User: The target is the sulfur reduction protein DsrE, from bacteria. The stretch used here, which may be one domain of it, reads: MVKVQEPVKESFVILCASGFDHVARAKSALMFAALAAAAEYHTVVYCIQQGVDIMVRGAIQEYEKEHPSKPSLSQRLKEALDEGVEILCCSQTMENKGLTEEDLIEGARVSGAMTLIDITVDAKGVLCF
The starting binder is an antibody Fv, a paired VH and VL: VH: EVQLQQSGAELVKPGASVKLSCTASGFDFDEAAIHWVKQRPEKGLEWIGRIWPDKGSTKYDPKFQDKATITADTSSNTAYLQLSSLTSEDTAVYYCAGPFGLVLHYWGQGTTLTVSS VL: DIQMTQSPASLSASVGETVTITCRASGNIDNDVAWYQQKQGKSPQLLVYNANILKDGVPSRFSGSGSGTQYSLKINSLQPEDFGSYYCQHQKISGPTFGGGTKLEIK

In silico complex, binder last:
Amino acid sequence: MVKVQEPVKESFVILCASGFDHVARAKSALMFAALAAAAEYHTVVYCIQQGVDIMVRGAIQEYEKEHPSKPSLSQRLKEALDEGVEILCCSQTMENKGLTEEDLIEGARVSGAMTLIDITVDAKGVLCF
Amino acid sequence: EVQLQQSGAELVKPGASVKLSCTASGFDFDEAAIHWVKQRPEKGLEWIGRIWPDKGSTKYDPKFQDKATITADTSSNTAYLQLSSLTSEDTAVYYCAGPFGLVLHYWGQGTTLTVSS
Amino acid sequence: DIQMTQSPASLSASVGETVTITCRASGNIDNDVAWYQQKQGKSPQLLVYNANILKDGVPSRFSGSGSGTQYSLKINSLQPEDFGSYYCQHQKISGPTFGGGTKLEIK
């Protein structure tokens, strides 16, 4: 009996370098990640630089106390996570900021730079924010 | 309104231990990092360590690893800094600070500790 | 760990002047810089974070700038309530470091 391997979803990558320094861009990164996942892509948001800041526990909540907006950054993040978007944070950026996985929100993981290269080589699309 | 209310001034003898407190309100204590910072007279600010109260996870500056113990009680929204084997070098104002992200947005009023024989 | 070298150590200025305080990091910190004001006998208060984001309620005469290893806090049109000590900080959840401080005095 020949076993048929399950089809692998095609992937889509969002590279996000923007955080509280460019909140509109960070919101757009999460919005398009949610849309790509809704379109049935295996979707990854890979965070570098200031993009890591928004994945730190409590950071968005503190920012939103001083900067209410619609749609909010927390709403965009929830939408992306609800669609199954995978969030990866660059290990070098994490080290530079003194962060470990315990400091991140649920749903975010640490990943190395070679993972970014590997996933973008295989992706059907890559957007940078 | 976020508030970090610290315990009152302490005068203690060398060799003793002291436990300072920081009671938080106006935010989710379980989801915030609470930091402790030392300031000696006419000196700058020195980070001691921080705690995530929900799991009690702590990290310390190596200089304070054997001096300081940070704990938290989530039922009372209170973080504690215990300092042991006190010397005159421990005479300082101690601040609790936090929460959220990489930045110390809110600070307690400070607790003055004087170590004197 | 990143060392933050702050200058000047002290500064005298008149009301209405513009002053700039600088902070140099021992390596690139990608705008992970906060600035605090501490008035005599009081706790520090956050002014600026992420190099250039003003905390809510801080007067717009305060501004932060810089990139890489060099960062600045600028105070336009100095007011009497602005004197005190100023500190920069490398923003880091475990192991933040502070500059040595700048004492700002009114002439």
What does the binding site look like?

Model: It is a strongly charged surface, built from helices and the loops between them. Acidic residues dominate: Asp53, Glu62, Glu66, Glu102 and Asp103. Two basic residues, Arg57 and Lys97, sit among them, with small greasy spots at Phe20 and Leu99. In what follows, H: and L: mark the binder's heavy and light chains, and residues without a prefix belong to the target. Numbers simply count along each chain as shown. Everything here, structures and outcomes alike, is computed; nothing has been measured.

User: How does the starting design sit on that surface?

Model: In the model, H:Arg50 forms salt bridges with Glu102 and Asp103, while H:Glu31 and H:Asp54 pair with Arg57. On the light chain, L:Asp32 pairs with Lys97 and L:Lys55 with Glu66. H:Phe100 and H:Leu102, in the third heavy loop, add packing. This design is the first reference.

User: The first trial joins H:G101R, in the third heavy loop, with L:Y49N, in the light-chain framework. What is the expected affinity change?

Model: A large decrease, so the reference stays. H:Gly101 lies lightly against Val56, Arg57 and Ala59, and L:Tyr49 lightly touches Tyr63, Glu66 and His67. With both changes in place, the model no longer places the binder reliably, so there are no new contacts to read. Arginine brings bulk and positive charge close to Arg57, which may be part of the trouble, but the two changes are not separated.

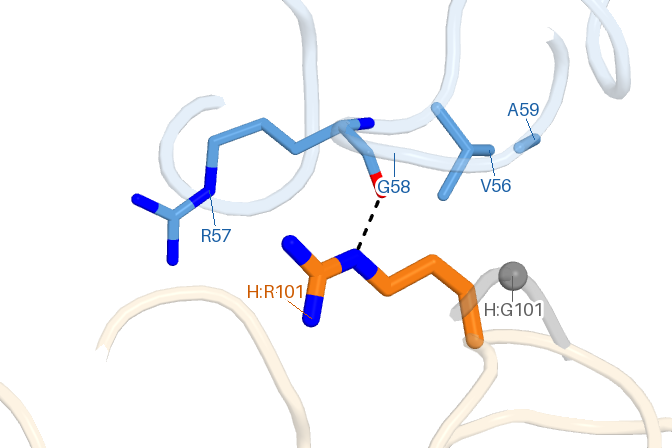
Close-up of H:G101R beside Val56, Arg57, Gly58 and Ala59, with the old side chain gray, the new one orange and the target's residues blue. Only one of the repeated predictions is pictured each time, with dashes for its possible hydrogen bonds; some don't hold up in repeat predictions, and the text doesn't count them.

User: Next is H:W52R, in the second heavy loop. Does it weaken or strengthen the predicted association?

Model: Neither, as far as the prediction can tell, and the reference is unchanged. H:Trp52 packs against Arg57 and Asp103 and hydrogen-bonds to Asp103. H:Arg52 forms a salt bridge with Asp103 and packs on Glu102 too, but it also sits near the like-charged Arg57, and H:Arg50 loses its own salt bridge with Asp103. The gains and losses plausibly cancel.

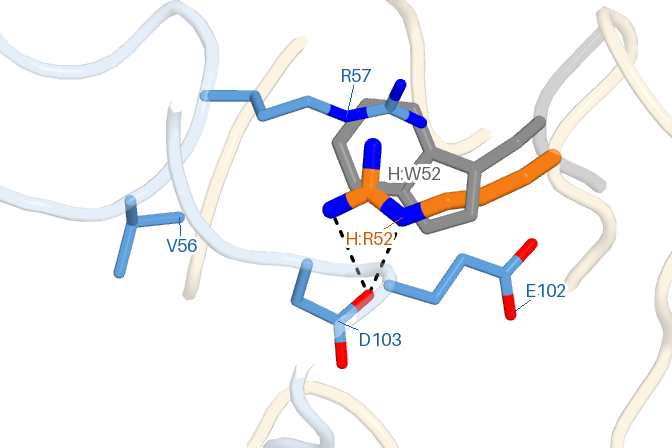
Close-up of H:W52R beside Val56, Arg57, Glu102 and Asp103.

User: The third trial pairs H:R50V with L:D56E, each in the second loop of its chain. Do they make the modelled association less stable?

Model: Yes, far less stable by prediction, and the reference holds. H:Arg50 bridges Glu102 and Asp103, and valine has no charge to offer them. L:Asp56 packs on Glu66 and bonds to it through its backbone; glutamate keeps the charge but is longer. The variant has no dependable predicted pose, so the lost charge at H:50 is a likely cause rather than a proven one.

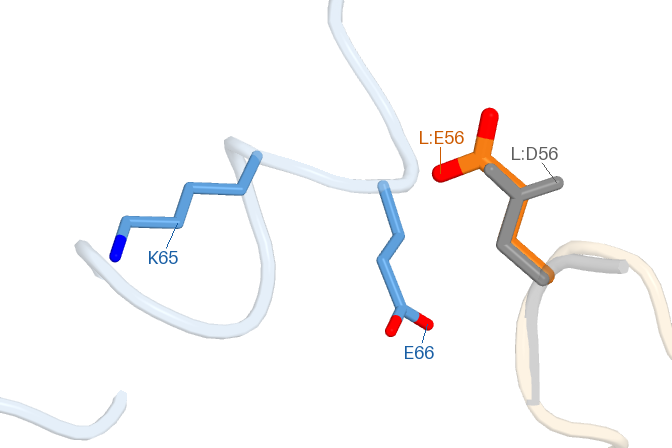
Close-up of L:D56E, laid onto the earlier design's pose, beside Lys65 and Glu66.

User: Now H:P99G, in the third heavy loop. Should it go into the affinity-maturation round?

Model: Yes; it is predicted to boost binding by a large margin, and it joins the reference. The contacts hardly explain why. Neither H:Pro99 nor H:Gly99 holds steadily to the target, and the only gain is L:Ile93 packing on Gly98. Glycine is more flexible than proline, so the loop may settle more easily, but that is a guess.

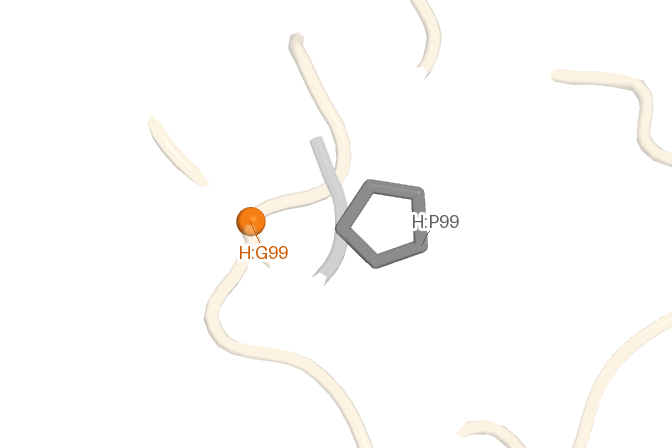
Close-up of H:P99G, with no target residue near enough to be drawn.

User: The fifth trial combines H:G26P, in the first heavy loop, with H:S57I, in the second. What is the expected affinity change?

Model: A large decrease, so neither change is kept. H:Ser57 hydrogen-bonds to Glu102; H:Ile57 can only pack against it, and a greasy side chain is a poor partner for an acid. H:Gly26 has only a faint contact with Lys65, which proline loses. H:Arg50 also loses its salt bridge with Glu102, and H:Leu102 its packing on Leu99. The shares of the two changes remain unknown.

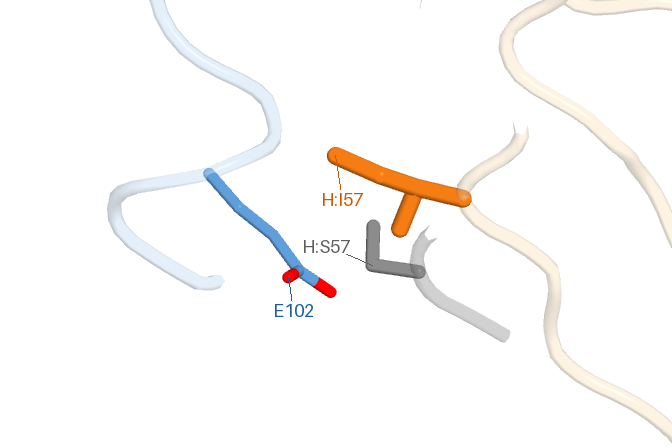
Close-up of H:S57I beside Glu102.

User: Then H:L102V, in the third heavy loop, together with L:I53F, in the second light loop. Do they weaken or strengthen the predicted binding?

Model: They weaken it severely, and the reference stays. H:Leu102 packs on Lys97 and Leu99, whereas the shorter valine only grazes Asp53 and Lys97. L:Ile53 packs on Phe20, but L:Phe53 rests on Asp21 instead. Both swaps give up greasy contact, a plausible reason for the drop, though the pair can't be split.

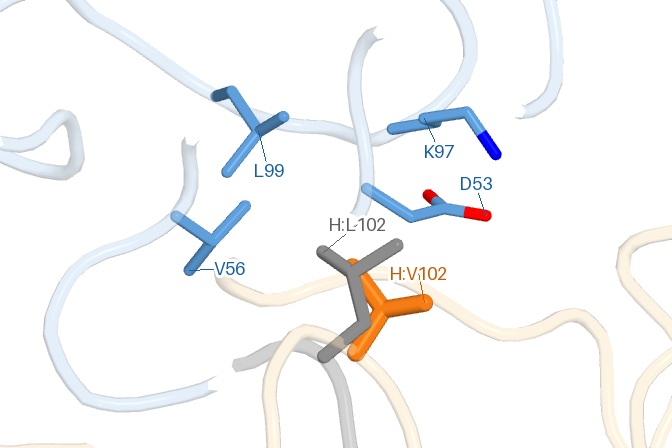
Close-up of H:L102V beside Asp53, Val56, Lys97 and Leu99.

User: The seventh trial changes two neighbors in the third light loop, L:I93S and L:S94N. Do they make the modelled association less stable?

Model: No, it becomes more stable by a plain margin, and both changes enter the reference. L:Ser93 keeps the backbone-to-backbone hydrogen bond with Lys97 and the packing on Leu99, but gives up isoleucine's contacts with Gly98 and Asp103. L:Asn94 now packs on Gly98, which L:Ser94 only brushed. Small polar side chains may suit this charged edge better than isoleucine, but the trial doesn't say which change matters.

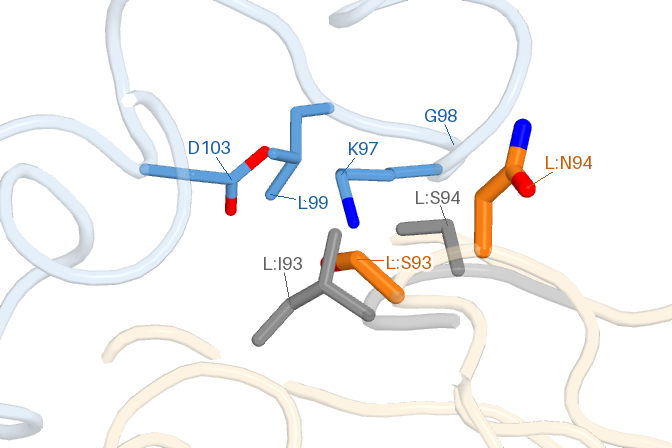
Close-up of L:I93S and L:S94N beside Lys97, Gly98, Leu99 and Asp103.

User: Next come H:D54Y, in the second heavy loop, and H:F100Y, in the third. Should they go into the affinity-maturation round?

Model: No; together they are predicted to undermine binding badly, and the reference stands. H:Asp54 has a salt bridge with Arg57 that tyrosine, being uncharged, can't replace. H:Phe100 packs on Gly58 and Glu62, and tyrosine adds a polar hydroxyl there. The predicted pose can't be trusted, so the lost charge is only the likelier culprit.

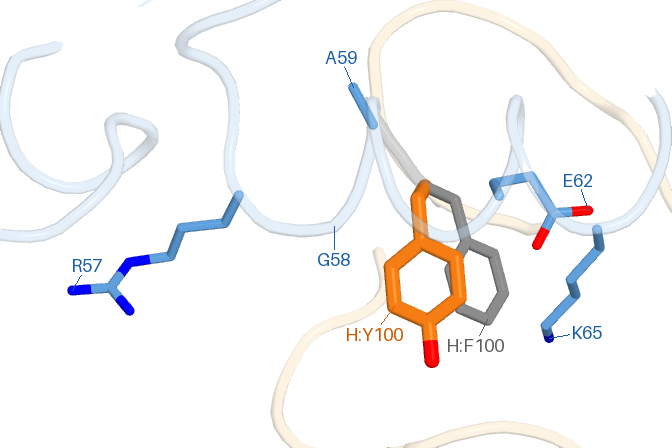
Close-up of H:F100Y beside Arg57, Gly58, Ala59, Glu62 and Lys65.

User: The ninth trial is a single change, L:D32N, in the first light loop. What is the expected affinity change?

Model: A large decrease, and here one change carries all of it. L:Asp32 has a salt bridge with Lys97, despite lying near the like-charged Asp53. Asparagine is almost the same size but neutral, and manages only a hydrogen bond to Lys97. New hydrogen bonds from L:Ser93 to Asp103 and from L:Asn94 to Gly98 don't rescue it. The negative charge appears to matter. L:Asp32 stays in the reference.

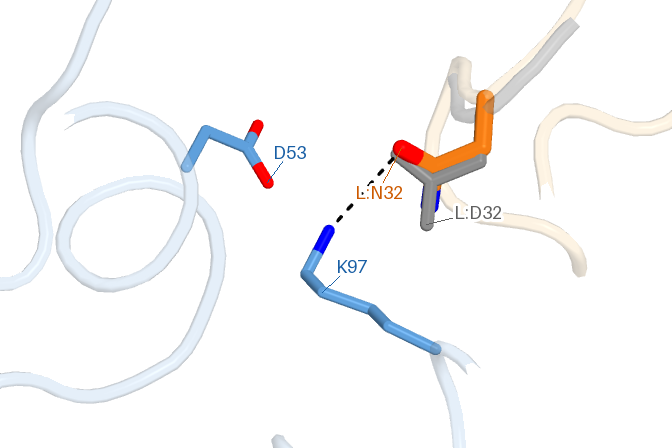
Close-up of L:D32N beside Asp53 and Lys97.

User: Trial ten joins H:W52M with L:D32E. Does the pair weaken or strengthen the predicted association?

Model: It weakens it greatly, so the reference is unchanged. H:Trp52 packs on Arg57, Glu102 and Asp103 and hydrogen-bonds to Asp103; H:Met52 only skims the same three. L:Glu32 keeps the salt bridge with Lys97, so the loss of tryptophan's contacts is the more visible damage. H:Arg50 also loses its salt bridge with Glu102. Still, the longer acid at L:32 can't be cleared of blame.

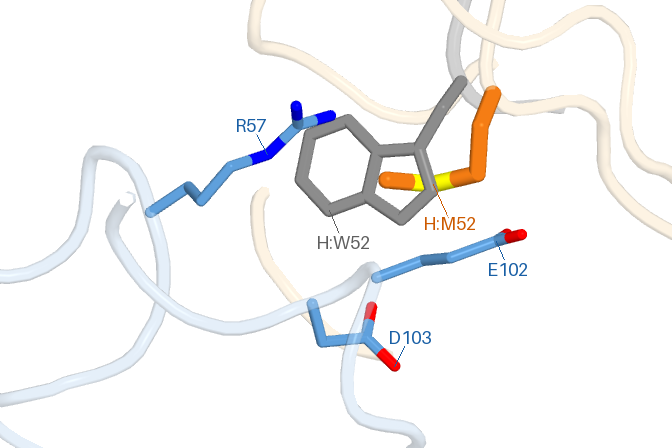
Close-up of H:W52M beside Arg57, Glu102 and Asp103.

User: Now H:D30L and L:D32Q, both in first loops. Do they make the modelled association less stable?

Model: Yes, much less stable by prediction, and neither is kept. H:Asp30 reaches Arg57 through its backbone, while L:Asp32 uses its charge on Lys97. Glutamine is neutral, so that salt bridge can't form, which fits the asparagine result. The model offers no reliable pose, and leucine's part stays unclear.

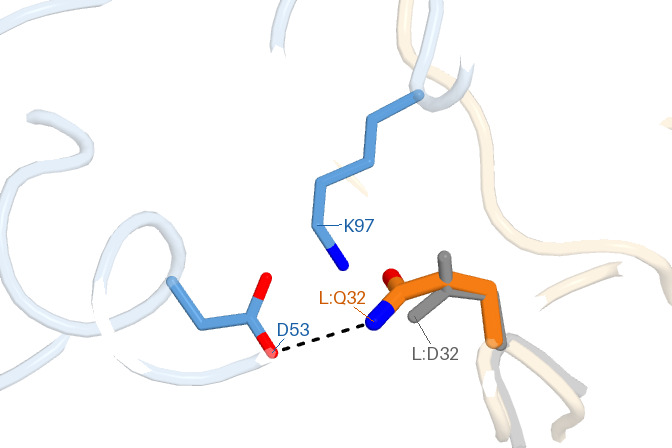
Close-up of L:D32Q beside Asp53 and Lys97.

User: The twelfth trial brings H:D30H together with H:D54I. Should they go into the affinity-maturation round?

Model: No; the pair is predicted to undermine binding heavily, and the reference stays. Isoleucine can't replace the salt bridge between H:Asp54 and Arg57, which probably hurts. Histidine's effect at H:30 can't be told apart from it, since the binder again has no trustworthy placement.

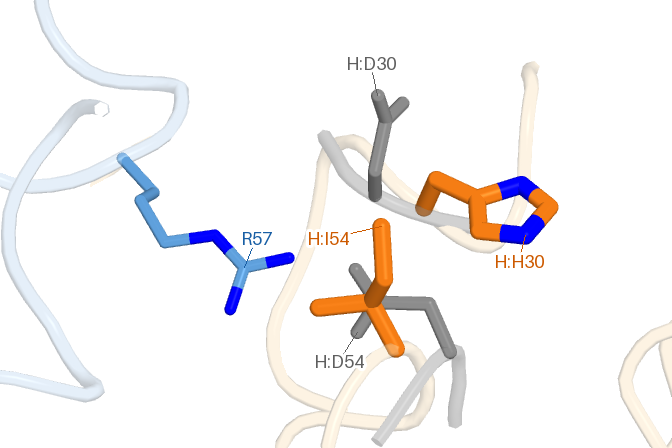
Close-up of H:D30H and H:D54I, laid onto the earlier design's pose, beside Arg57.

User: Next are two changes that preserve charge: H:E31D, in the first heavy loop, and L:K55R, in the second light loop. What is the expected affinity change?

Model: A plain decrease, so the reference holds. H:31 touches Arg57 and Gly58 only lightly with either acid. L:Lys55 has salt bridges with both Glu62 and Glu66, while L:Arg55 keeps only the one with Glu66. Losing that second partner may be the cost, but L:Tyr49 also loses a hydrogen bond to Glu66, and the changes were made together.

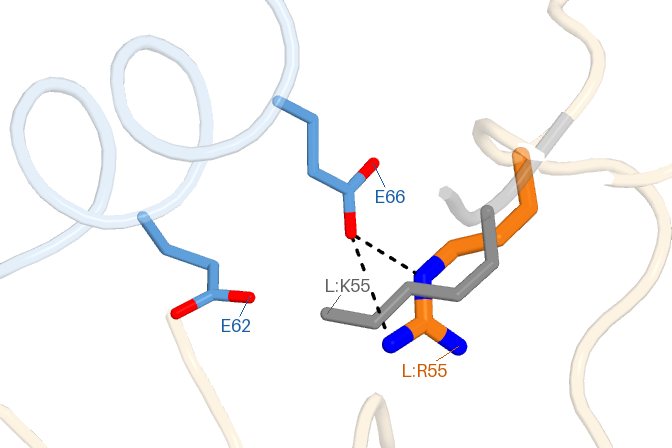
Close-up of L:K55R beside Glu62 and Glu66.

User: The fourteenth trial combines H:D30T with L:N50Y, in the second light loop. Does it weaken or strengthen the predicted binding?

Model: It strengthens it, by a plain margin, and both changes join the reference. H:Thr30 keeps the backbone hydrogen bond to Arg57, so little changes there. L:Asn50 only grazes Phe20 and Asp53, whereas L:Tyr50 packs on both. An aromatic ring beside Phe20 is a sensible match, though this trial alone doesn't give tyrosine the credit.

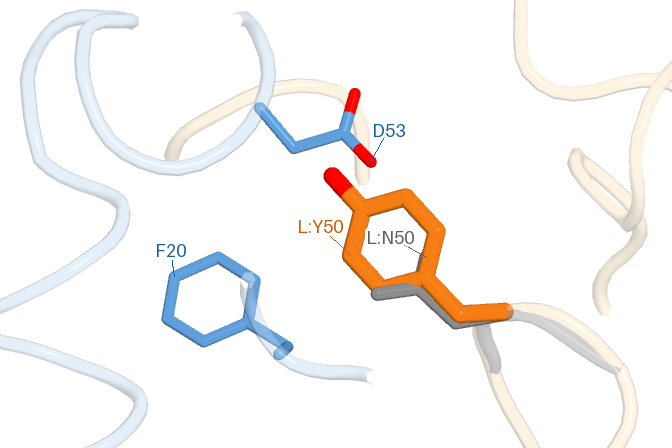
Close-up of L:N50Y beside Phe20 and Asp53.

User: Then L:Y50N, which restores asparagine while H:Thr30 stays. Does it make the modelled association less stable?

Model: Yes, plainly less stable by prediction, so L:Tyr50 remains. L:Asn50 falls back to a faint touch on Phe20 and loses the packing on Asp53. This isolates the position: tyrosine is favored over asparagine, probably for its larger aromatic surface. Whether H:Thr30 helps as well is still open.

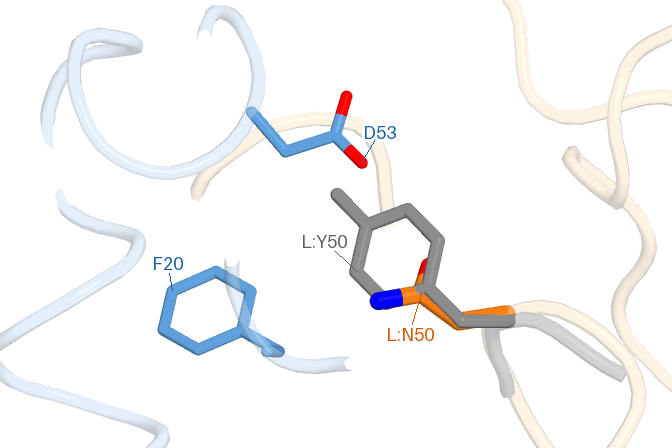
Close-up of L:Y50N beside Phe20 and Asp53.

User: Trial sixteen is H:G26S alone, in the first heavy loop. Should it go into the affinity-maturation round?

Model: No; it is predicted to undermine binding strongly, and H:Gly26 stays. Neither residue has a steady contact with the target, so nothing at the position itself explains the result. The damage shows elsewhere: H:Arg50 and H:Ser57 both lose their bonds to Glu102, and H:Gly101 loses its backbone bond with Arg57. New contacts from H:Lys59, H:Leu102 and H:Tyr106 don't make up for this.

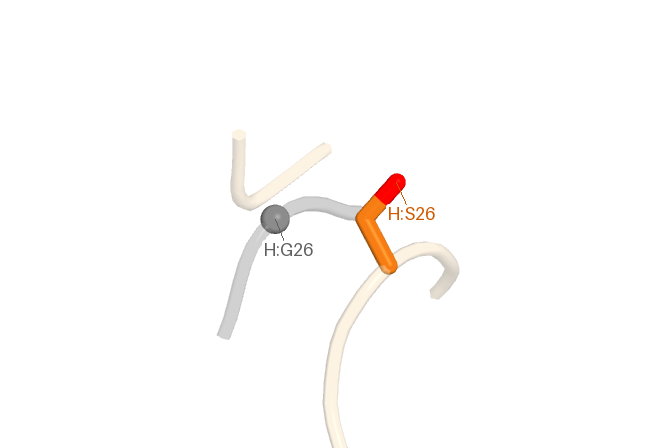
Close-up of H:G26S, with no target residue near enough to be drawn.

User: The seventeenth trial puts H:W52R together with H:F100Y. What is the expected affinity change?

Model: A large decrease, so the reference stands. H:Tyr100 keeps phenylalanine's contacts with Gly58 and Glu62 and adds Arg57. H:Arg52 forms a salt bridge with Asp103, but H:Arg50 loses its bridges to both Glu102 and Asp103. Two arginines may be competing for the same acids. H:W52R alone looked neutral in an earlier reference, so the blame can't be assigned with confidence.

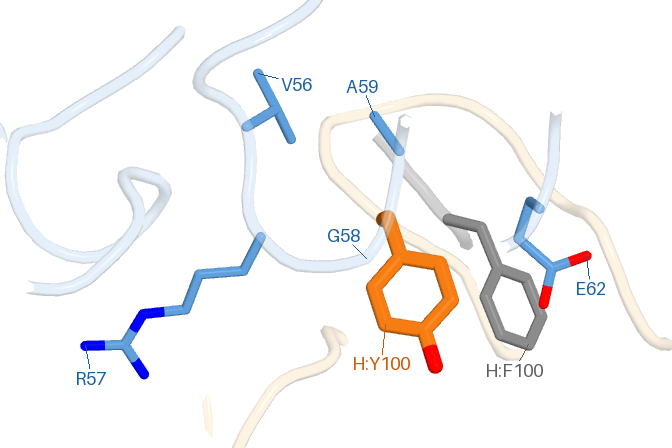
Close-up of H:F100Y beside Val56, Arg57, Gly58, Ala59 and Glu62.

User: Which design comes out on top?

Model: The reference from trial fourteen, predicted to be far better than the start. It carries H:D30T, H:P99G, L:N50Y, L:I93S and L:S94N: VH: EVQLQQSGAELVKPGASVKLSCTASGFDFTEAAIHWVKQRPEKGLEWIGRIWPDKGSTKYDPKFQDKATITADTSSNTAYLQLSSLTSEDTAVYYCAGGFGLVLHYWGQGTTLTVSS VL: DIQMTQSPASLSASVGETVTITCRASGNIDNDVAWYQQKQGKSPQLLVYYANILKDGVPSRFSGSGSGTQYSLKINSLQPEDFGSYYCQHQKSNGPTFGGGTKLEIK

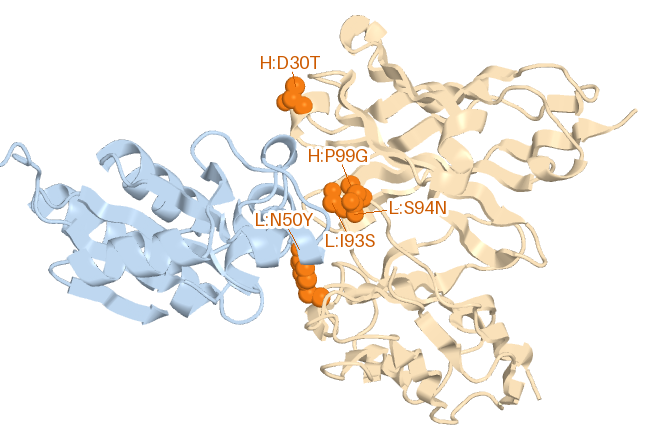
The whole final complex, with the target pale blue, the binder pale orange and the side chains that differ from the start shown as orange spheres.

User: So what does this target want from a binder?

Model: Above all, the predictions favor charges matched to its own. An acid at L:32 faces Lys97, and aspartate is the best supported choice, since asparagine alone costs a lot. An acid at H:54 answers Arg57, and arginine at H:50 answers Glu102 and Asp103; uncharged replacements at both fared badly, though always alongside another change. Lysine at L:55 serves Glu62 and Glu66, and serine at H:57 suits Glu102, with the same caution.

User: And beyond charge?

Model: The predictions favor an aromatic at L:50 against Phe20, leucine at H:102 against Lys97 and Leu99, and the small polar pair at L:93 and L:94. At H:52, tryptophan is the safer choice: arginine alone looks neutral, and methionine fails only in company. Glycine is favored at H:26 and H:99, for reasons the contacts don't show. What to avoid is neutralizing the charged partners, crowding Arg57 with more positive charge, or trimming the few greasy contacts. Where changes were tested only in pairs, single changes would be needed to settle the matter.